User: The target is the eukaryotic large ribosomal subunit protein eL18.

Target sequence: MGIDINHKWDRKVRRTRPKSLDVYLSLLVKLYRFLYRRTKKKFNKIVMRRLFMSRTNHPPMSLNRVAHLMKLRGKDEKSVAVVIGTVTNDVRMMDVPKLNVCALRVTDKARQRILKNGGKIYTFDQLALLSPTGRNTVLMQGKRTAREVFKHFGRAPGVPHSNTRPYVQSKGRKFEKARGRRSSCGYKN

Starting binder: DDDDDEEDEKEEKFIKKAVKMLMKFMTKLEKAKEDGDGDDDELEKLADKFIKQFDKKLKAIDELLDQ

This is the structural model for those sequences.
């Protein structure tokens, strides 16, 4: 009976400035806006825009994935991997190559491994001094779809062939294994 | 030709100068944080001051480069 409103054609409001109160982030955005304005390089535009994106759009990047993407791109050791987000350690990674990394944050363990293997870590202000036009950089981003919330997106729960995870009152076996929350038709956990 | 290369080097030189000024402001802010005077209001006032000064410097550099 009711009319469903289709949001297919709605446009998302895109940020033009950071919402964060972090002064450092604000200064970095101003720097890269200036760099884009003067150099006209697309790299600076992308870095500027990613810097003022929300925290959910700054997914972490494991050291293993950074090394993999640098190898996949065929870049030499002089190139700098640019990650707008946090670089984390990967304990499964036994052989860490020499990596030059620029990131918003690097965890202590990841920092130790990068430096131990002769690599360098840059901040974005240091990157701007090193490569104001983005030469010899590889821009990369972590997976946005790894968030727990993405399990709730899709066809409504209960629709045939839907694997969408419904929202529950709280986390735990009592609620997550309730009827309608599992693949079986059982009514008790 | 050679004149075009000279202009590119001039613009890059001003850009590097702007980046160095930013790094100077960021270093001062980080040092004030580490020195642990610990007053969040004082740090916020300092941060606002640096943001304002940085905007002024960027505008001045823009005017010089646009001439």
């Amino acid at each position: 009976m009711g009319i469903d409103i289709n949001h297919k054609w709605d446009r998302k409001v895109r940020r033009t400035r950071p919402k964060s109160l972090d002064v450092y982030l604000s200064l970095l955005v101003k720097l890269y806006r200036f760099l884009y304005r003067r150099t006209k390089k697309k790299f600076n535009k992308i870095v500027m825009r990613r810097l003022f994106m929300s925290r959910t759009n700054h997914p972490p990047m494991s050291l293993n994935r950074v090394a993999h993407l640098m190898k996949l791109r065929g870049k030499d050791e002089k190139s700098v991997a640019v990650v707008i987000g946090t670089v984390t350690n990967d304990v499964r990674m036994m052989d860490v190559p020499k990596l030059n990394v620029c990131a918003l944050r690097v965890t202590d363990k990841a920092r130790q491994r990068i430096l131990k293997n002769g690599g360098k870590i840059y901040t974005f202000d240091q990157l701007a001094l090193l490569s104001p036009t983005g030469r010899n950089t590889v821009l990369m981003q972590g997976k946005r779809t790894a968030r727990e919330v993405f399990k709730h997106f899709g066809r409504a729960p209960g629709v045939p062939h839907s694997n969408t995870r419904p929202y529950v009152q709280s986390k735990g076996r009592k609620f997550e294994k309730a009827r309608g929350r599992r693949s079986s038709c059982g009514y008790k956990n | 030709d050679d004149d075009d290369d000279e202009e590119d080097e001039k613009e890059e030189k001003f850009i590097k100068k702007a980046v160095k000024m930013l790094m100077k402001f960021m270093t001062k802010l980080e040092k004030a944080k580490e020195d642990g005077d610990g007053d969040d209001d004082e740090l916020e006032k300092l941060a606002d001051k640096f943001i304002k000064q940085f905007d002024k410097k960027l505008k001045a550099i823009d005017e010089l480069l646009d001439q």

Model: All structures and binding changes here are computed predictions, not measurements.

User: Binder K56 has no steady target contact, and I61 touches target F34. Does K56R/I61H sacrifice predicted binding strength?

Model: Yes, predicted strength is sacrificed, and the binder has no reliable placement. Polar histidine may suit F34 less than isoleucine, though neither replacement is tested alone.

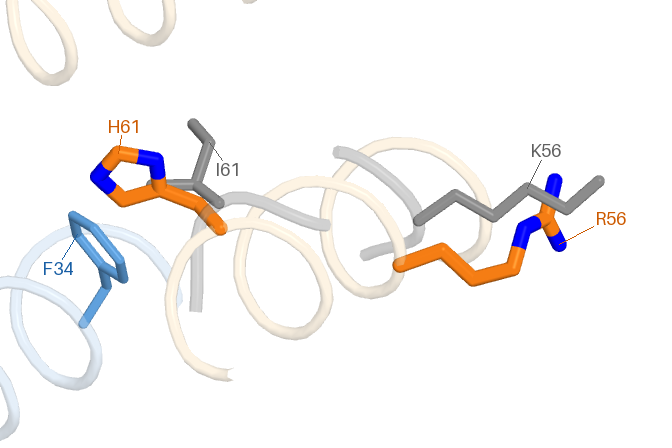
I61H/K56R near target F34, with old side chains gray, new ones orange and target residues blue. In every panel, a dashed line is a polar contact in that particular model; the text follows the consensus of the predictions, so the two can differ.

User: Binder M23 touches target D125, F54 touches L27, K30 and L31, and L65 and D66 meet R38. Statement: M23Y/F54W/L65W/D66W would impair recognition. True?

Model: Not true; predicted recognition stays steady. Y23 adds target Q126 and L129, W54 shifts to F34, W65 loses contact and W66 only grazes R38. Gains and losses may cancel.

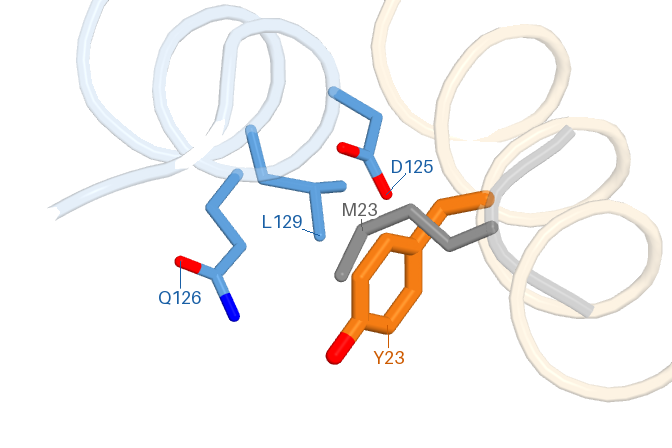
M23Y with target D125, Q126 and L129.

User: Binder D62 touches target F34 and pairs with R37 and R38, while D66 pairs with R38. Is D62Y/D66L an improvement?

Model: No, a large predicted regression, with no dependable pose. Removing both acids probably leaves those arginines without charge partners.

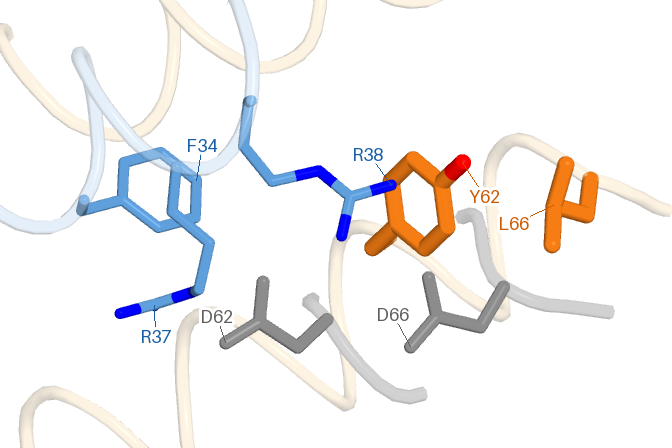
D62Y/D66L laid onto the earlier pose, with target F34, R37 and R38.

User: Binder E9 and loop residue G38 make no steady target contact. Is binding enhanced by E9A/G38L?

Model: Yes, predicted binding is enhanced, making this the best design so far. Neither new residue contacts the target, so contacts don't explain it. Alanine might stabilise the first helix.

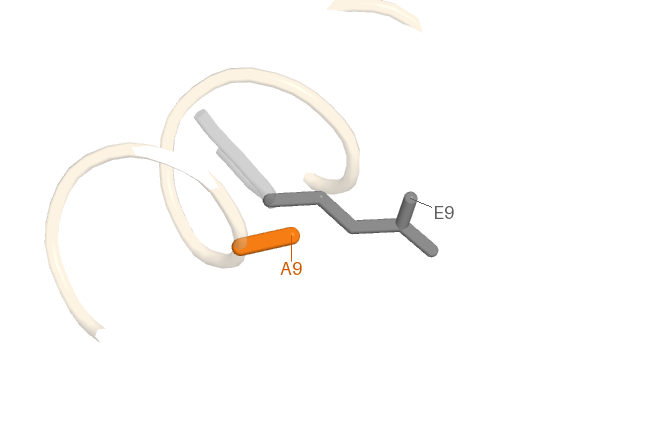
E9A, with no target residue close enough to draw.

User: Binder V19 touches target L31, D125 and L129, and A47 touches V23. Is complex formation favoured or disfavoured by V19F/A47D?

Model: Strongly disfavoured in the prediction, which finds no convincing pose. Phenylalanine may crowd its site, and aspartate puts charge against a nonpolar valine.

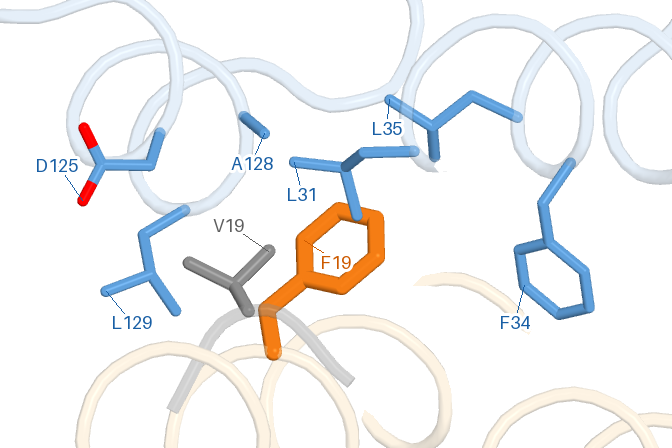
V19F with target L31, D125, A128 and L129.

User: Binder K33, in the first helix, has no steady target contact. Is K33M worth it?

Model: Probably not; binding is predicted to fall sharply. M33 reaches target S20, while binder L22 loses target L28 and D125. The helix may shift, but these contacts hardly explain so large a drop.

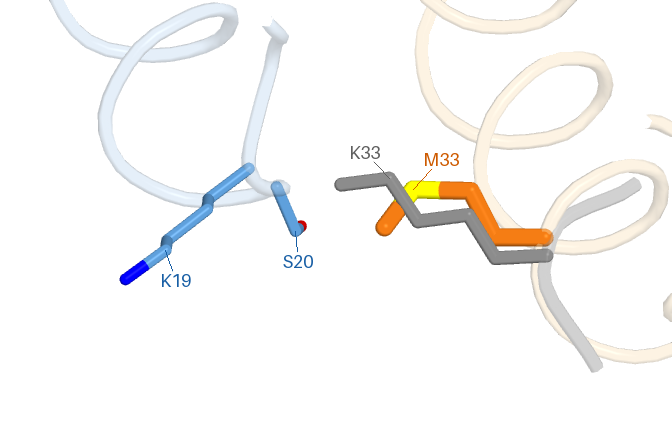
K33M with target K19 and S20, the old binder laid onto the new pose.

User: Binder I15 rests against target L35 and P132. Does I15L cost binding strength?

Model: Yes, predicted strength drops. L15 keeps target L35 but trades P132 for F34 and R38, and binder L58 and D62 lose target K30 and F34, respectively. Leucine's different branching may nudge the helices in this design.

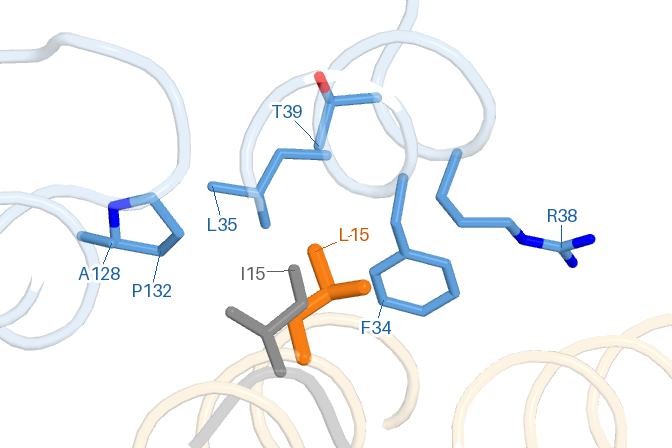
I15L with target F34, L35, R38 and P132.

User: Binder E11 forms a salt bridge with target R38, and L22 touches Y24, L27, L28, L31 and D125. Statement: E11K/L22M would impair recognition. True?

Model: Not true; predicted recognition holds steady. K11 only brushes R38, suggesting that bridge is dispensable. Flexible, nonpolar M22 keeps leucine's partners.

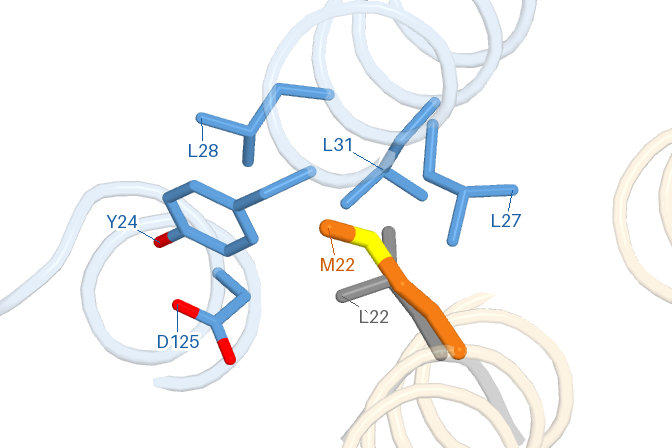
L22M with target Y24, L27, L28, L31 and D125.

User: Binder E11 pairs with target R38 and D55 with K30; L58 touches K30 and F34, and I61 touches F34. Does E11D/D55A/L58M/I61L improve binding?

Model: No, a large regression is predicted, and the pose becomes uncertain. Losing the K30 salt bridge while reshaping the packing around F34 could be responsible.

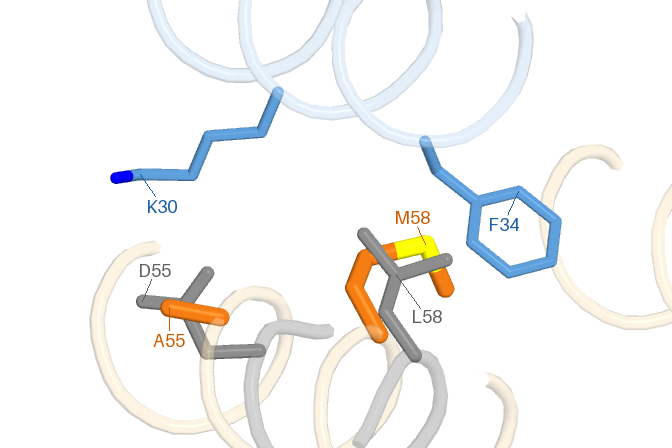
L58M/D55A with target K30 and F34.

User: Binder L22 sits in the target's Y24 to L31 patch, I51 touches V23, L27 and K30, L58 touches K30 and F34, and D62 meets F34, R37 and R38. Is binding enhanced by L22M/I51P/L58Y/D62W?

Model: No, predicted binding is greatly diminished, with no trustworthy placement. Proline probably disrupts the second helix, and tryptophan cannot form D62's salt bridges.

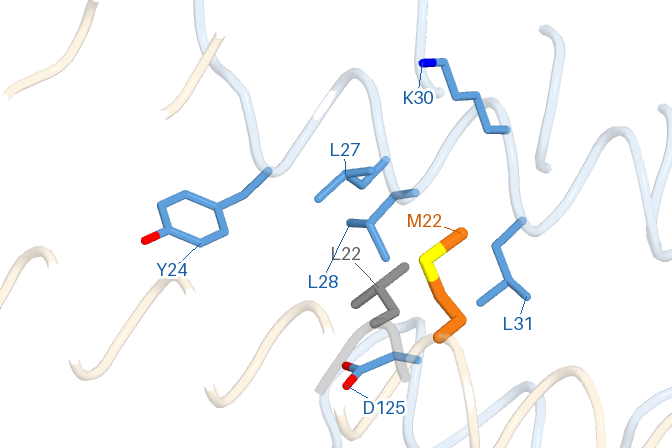
L22M with target Y24, L27, L28, L31 and D125.

User: Binder E12 grazes target P132, I15 touches L35 and P132, D55 pairs with K30, and D62 meets F34, R37 and R38. Does E12M/I15L/D55W/D62E favour or disfavour the complex?

Model: It is predicted to be strongly disfavoured. M12 settles against target P132, L15 moves to F34 and R38, and W55 touches K30 and F34. E62 keeps its salt bridges but loses F34. The missing K30 charge pair and the shift at 15 are plausible causes.

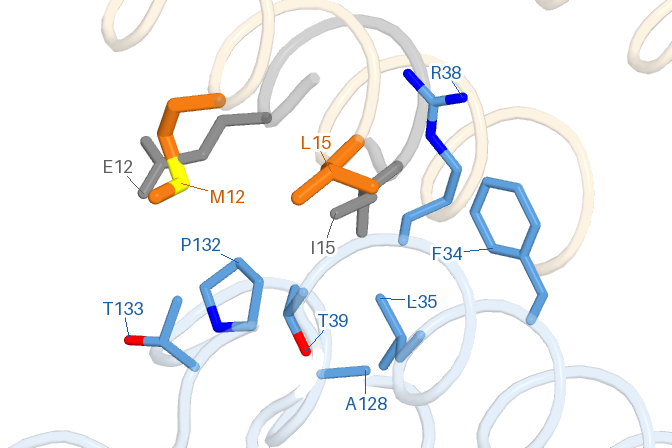
I15L/E12M with target F34, L35, R38 and P132.

User: Binder L29 touches target V23, and L58 touches K30 and F34. I'm thinking about L29D/L58A. Worth it?

Model: Probably not; predicted binding falls steeply and no pose is reliable. Both replacements remove nonpolar surface that likely holds the binder against the target helix.

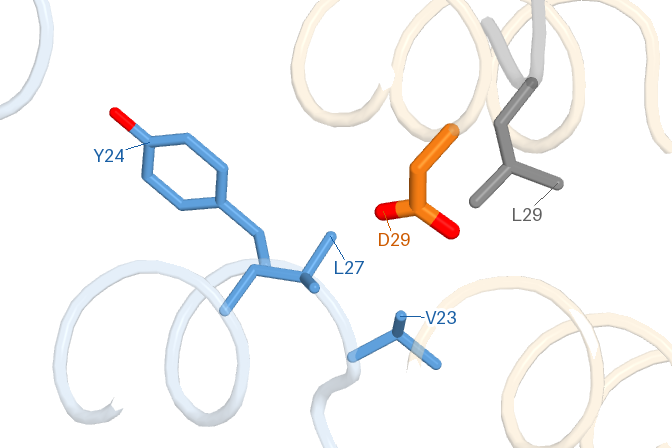
L29D with target V23, Y24 and L27.

User: Binder M23 lies against target D125. Does M23Q sacrifice binding strength?

Model: No, predicted strength improves, and this becomes the best design so far. Q23 forms a hydrogen bond with D125. An amide donor probably suits that carboxylate better than methionine does.

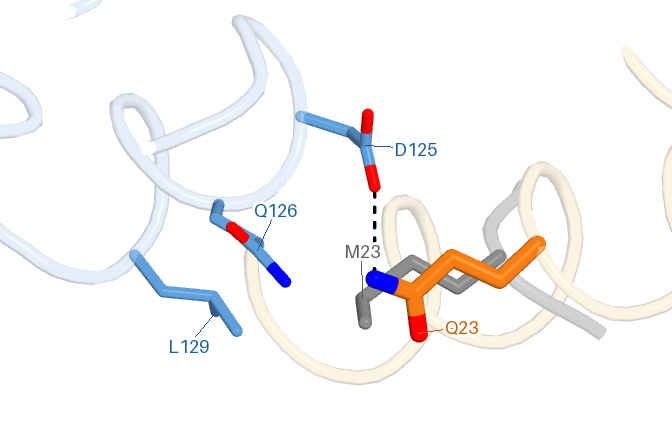
M23Q with target D125, Q126 and L129.

User: Binder L29 touches target V23. Statement: L29W would impair recognition. True?

Model: Not true; recognition is predicted to stay level. W29 touches V23 while binder A47 and I51 lose it, so the larger ring seems only to redistribute the packing.

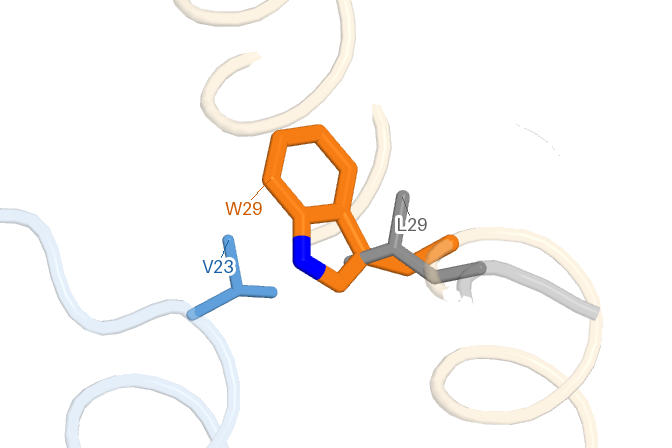
L29W with target V23.

User: Binder I15 touches target L35, K16 touches L129, D55 pairs with K30, and D41 has no steady contact. Is I15L/K16R/D41G/D55E an improvement?

Model: No; predicted binding is neither better nor worse. L15 keeps target L35 and adds L129, R16 keeps L129, E55 keeps the salt bridge and G41 makes no contact. Preserved chemistry probably explains this, and the effect of I15L appears to depend on context.

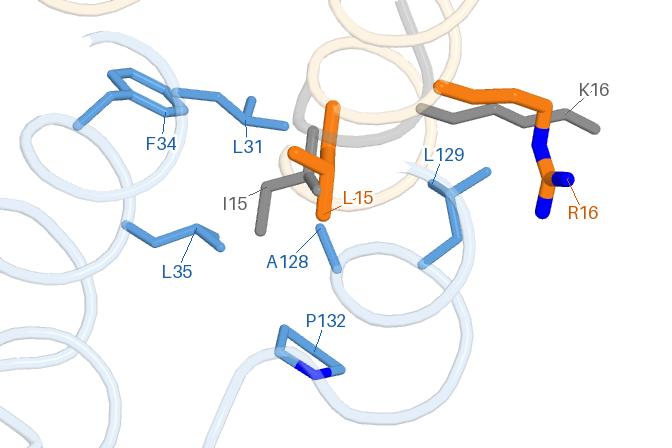
I15L/K16R with target L35, A128, L129 and P132.

User: Binder K16 touches target L129, L22 touches Y24, L27, L28, L31 and D125, A47 touches V23, and D66 pairs with R38. Is binding enhanced by K16Q/L22F/A47M/D66S?

Model: No, it is much diminished in the prediction. Q16 and M47 keep their partners, but F22 loses target L31 and S66 scarcely reaches R38. Extra bulk at 22 or 47 may be the problem, since an earlier mutant tolerates losing D66.

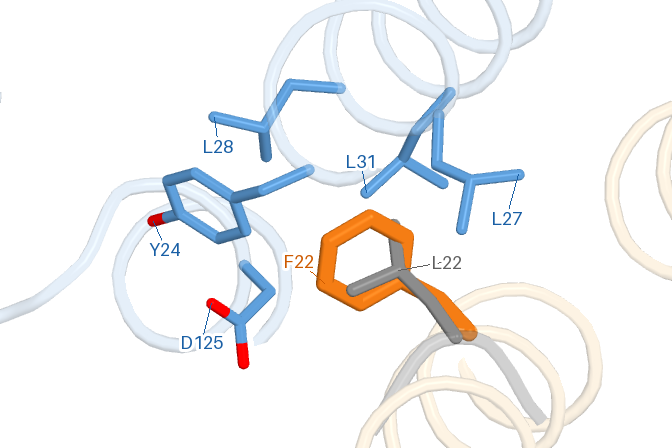
L22F with target Y24, L27, L28, L31 and D125.

User: Binder E11 lies against target R38 and K16 against L129, while K33 and K56 have no steady contact. Is complex formation favoured or disfavoured by E11F/K16R/K33M/K56R?

Model: Favoured, by prediction, giving a new best design so far. F11 contacts target F34, R38 and T39, R16 keeps L129, and R56 makes no contact. M33 touches target P18 and S20 and forms a backbone hydrogen bond with R17, which binder D40 now pairs with. Binder V19 and L22 lose target L31.

Aromatic packing and a longer interface may outweigh that loss, but no single replacement can be credited. K33M alone lowers predicted binding in an earlier design, so context seems to matter.

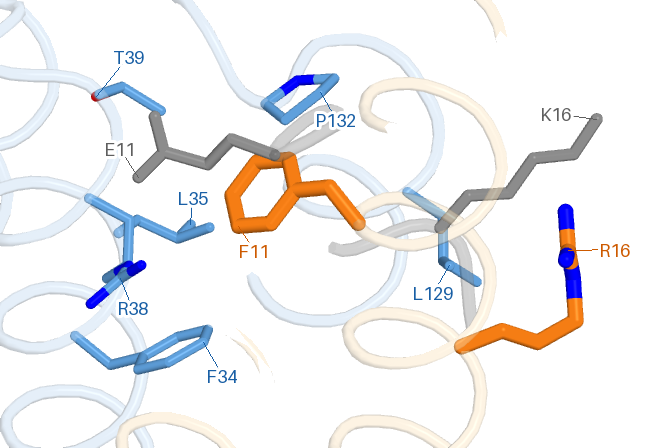
E11F/K16R with target F34, R38, T39 and L129.

User: Which design is best overall, and what does this target want?

Model: That last mutant, which carries E9A/E11F/K16R/M23Q/K33M/G38L/K56R relative to the start. Its predicted binding is far better, and its interface is modelled confidently.

Final binder: DDDDDEEDAKFEKFIRKAVKMLQKFMTKLEKAMEDGDLDDDELEKLADKFIKQFDRKLKAIDELLDQ

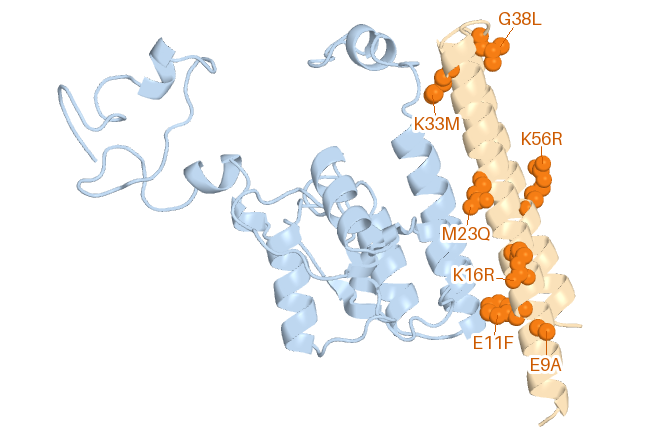
The final complex, target pale blue and binder pale orange, with side chains that differ from the start as orange spheres.

The predictions favour a nonpolar face along the target helix from V23 to L35, extending to L129. Binder I15, V19, L22, M26 and L29 supply it from the first helix, and A47, I51, F54, L58 and I61 from the second. F11 adds a ring beside target F34.

Around that face, they favour a hydrogen bond donor at binder 23 for target D125, an acid at 55 for target K30, and an acid at 62 for target R37 and R38. In the final model, binder D40, D41 and E44 also pair with target R17 and R15, while acids at 11 and 66 look more dispensable.

The predictions argue against removing the acids at 55 and 62, putting charge against target V23, placing proline within a helix, shrinking L58, or adding large rings at 19 and 22. These warnings come from combined replacements, so each individual cause remains an inference.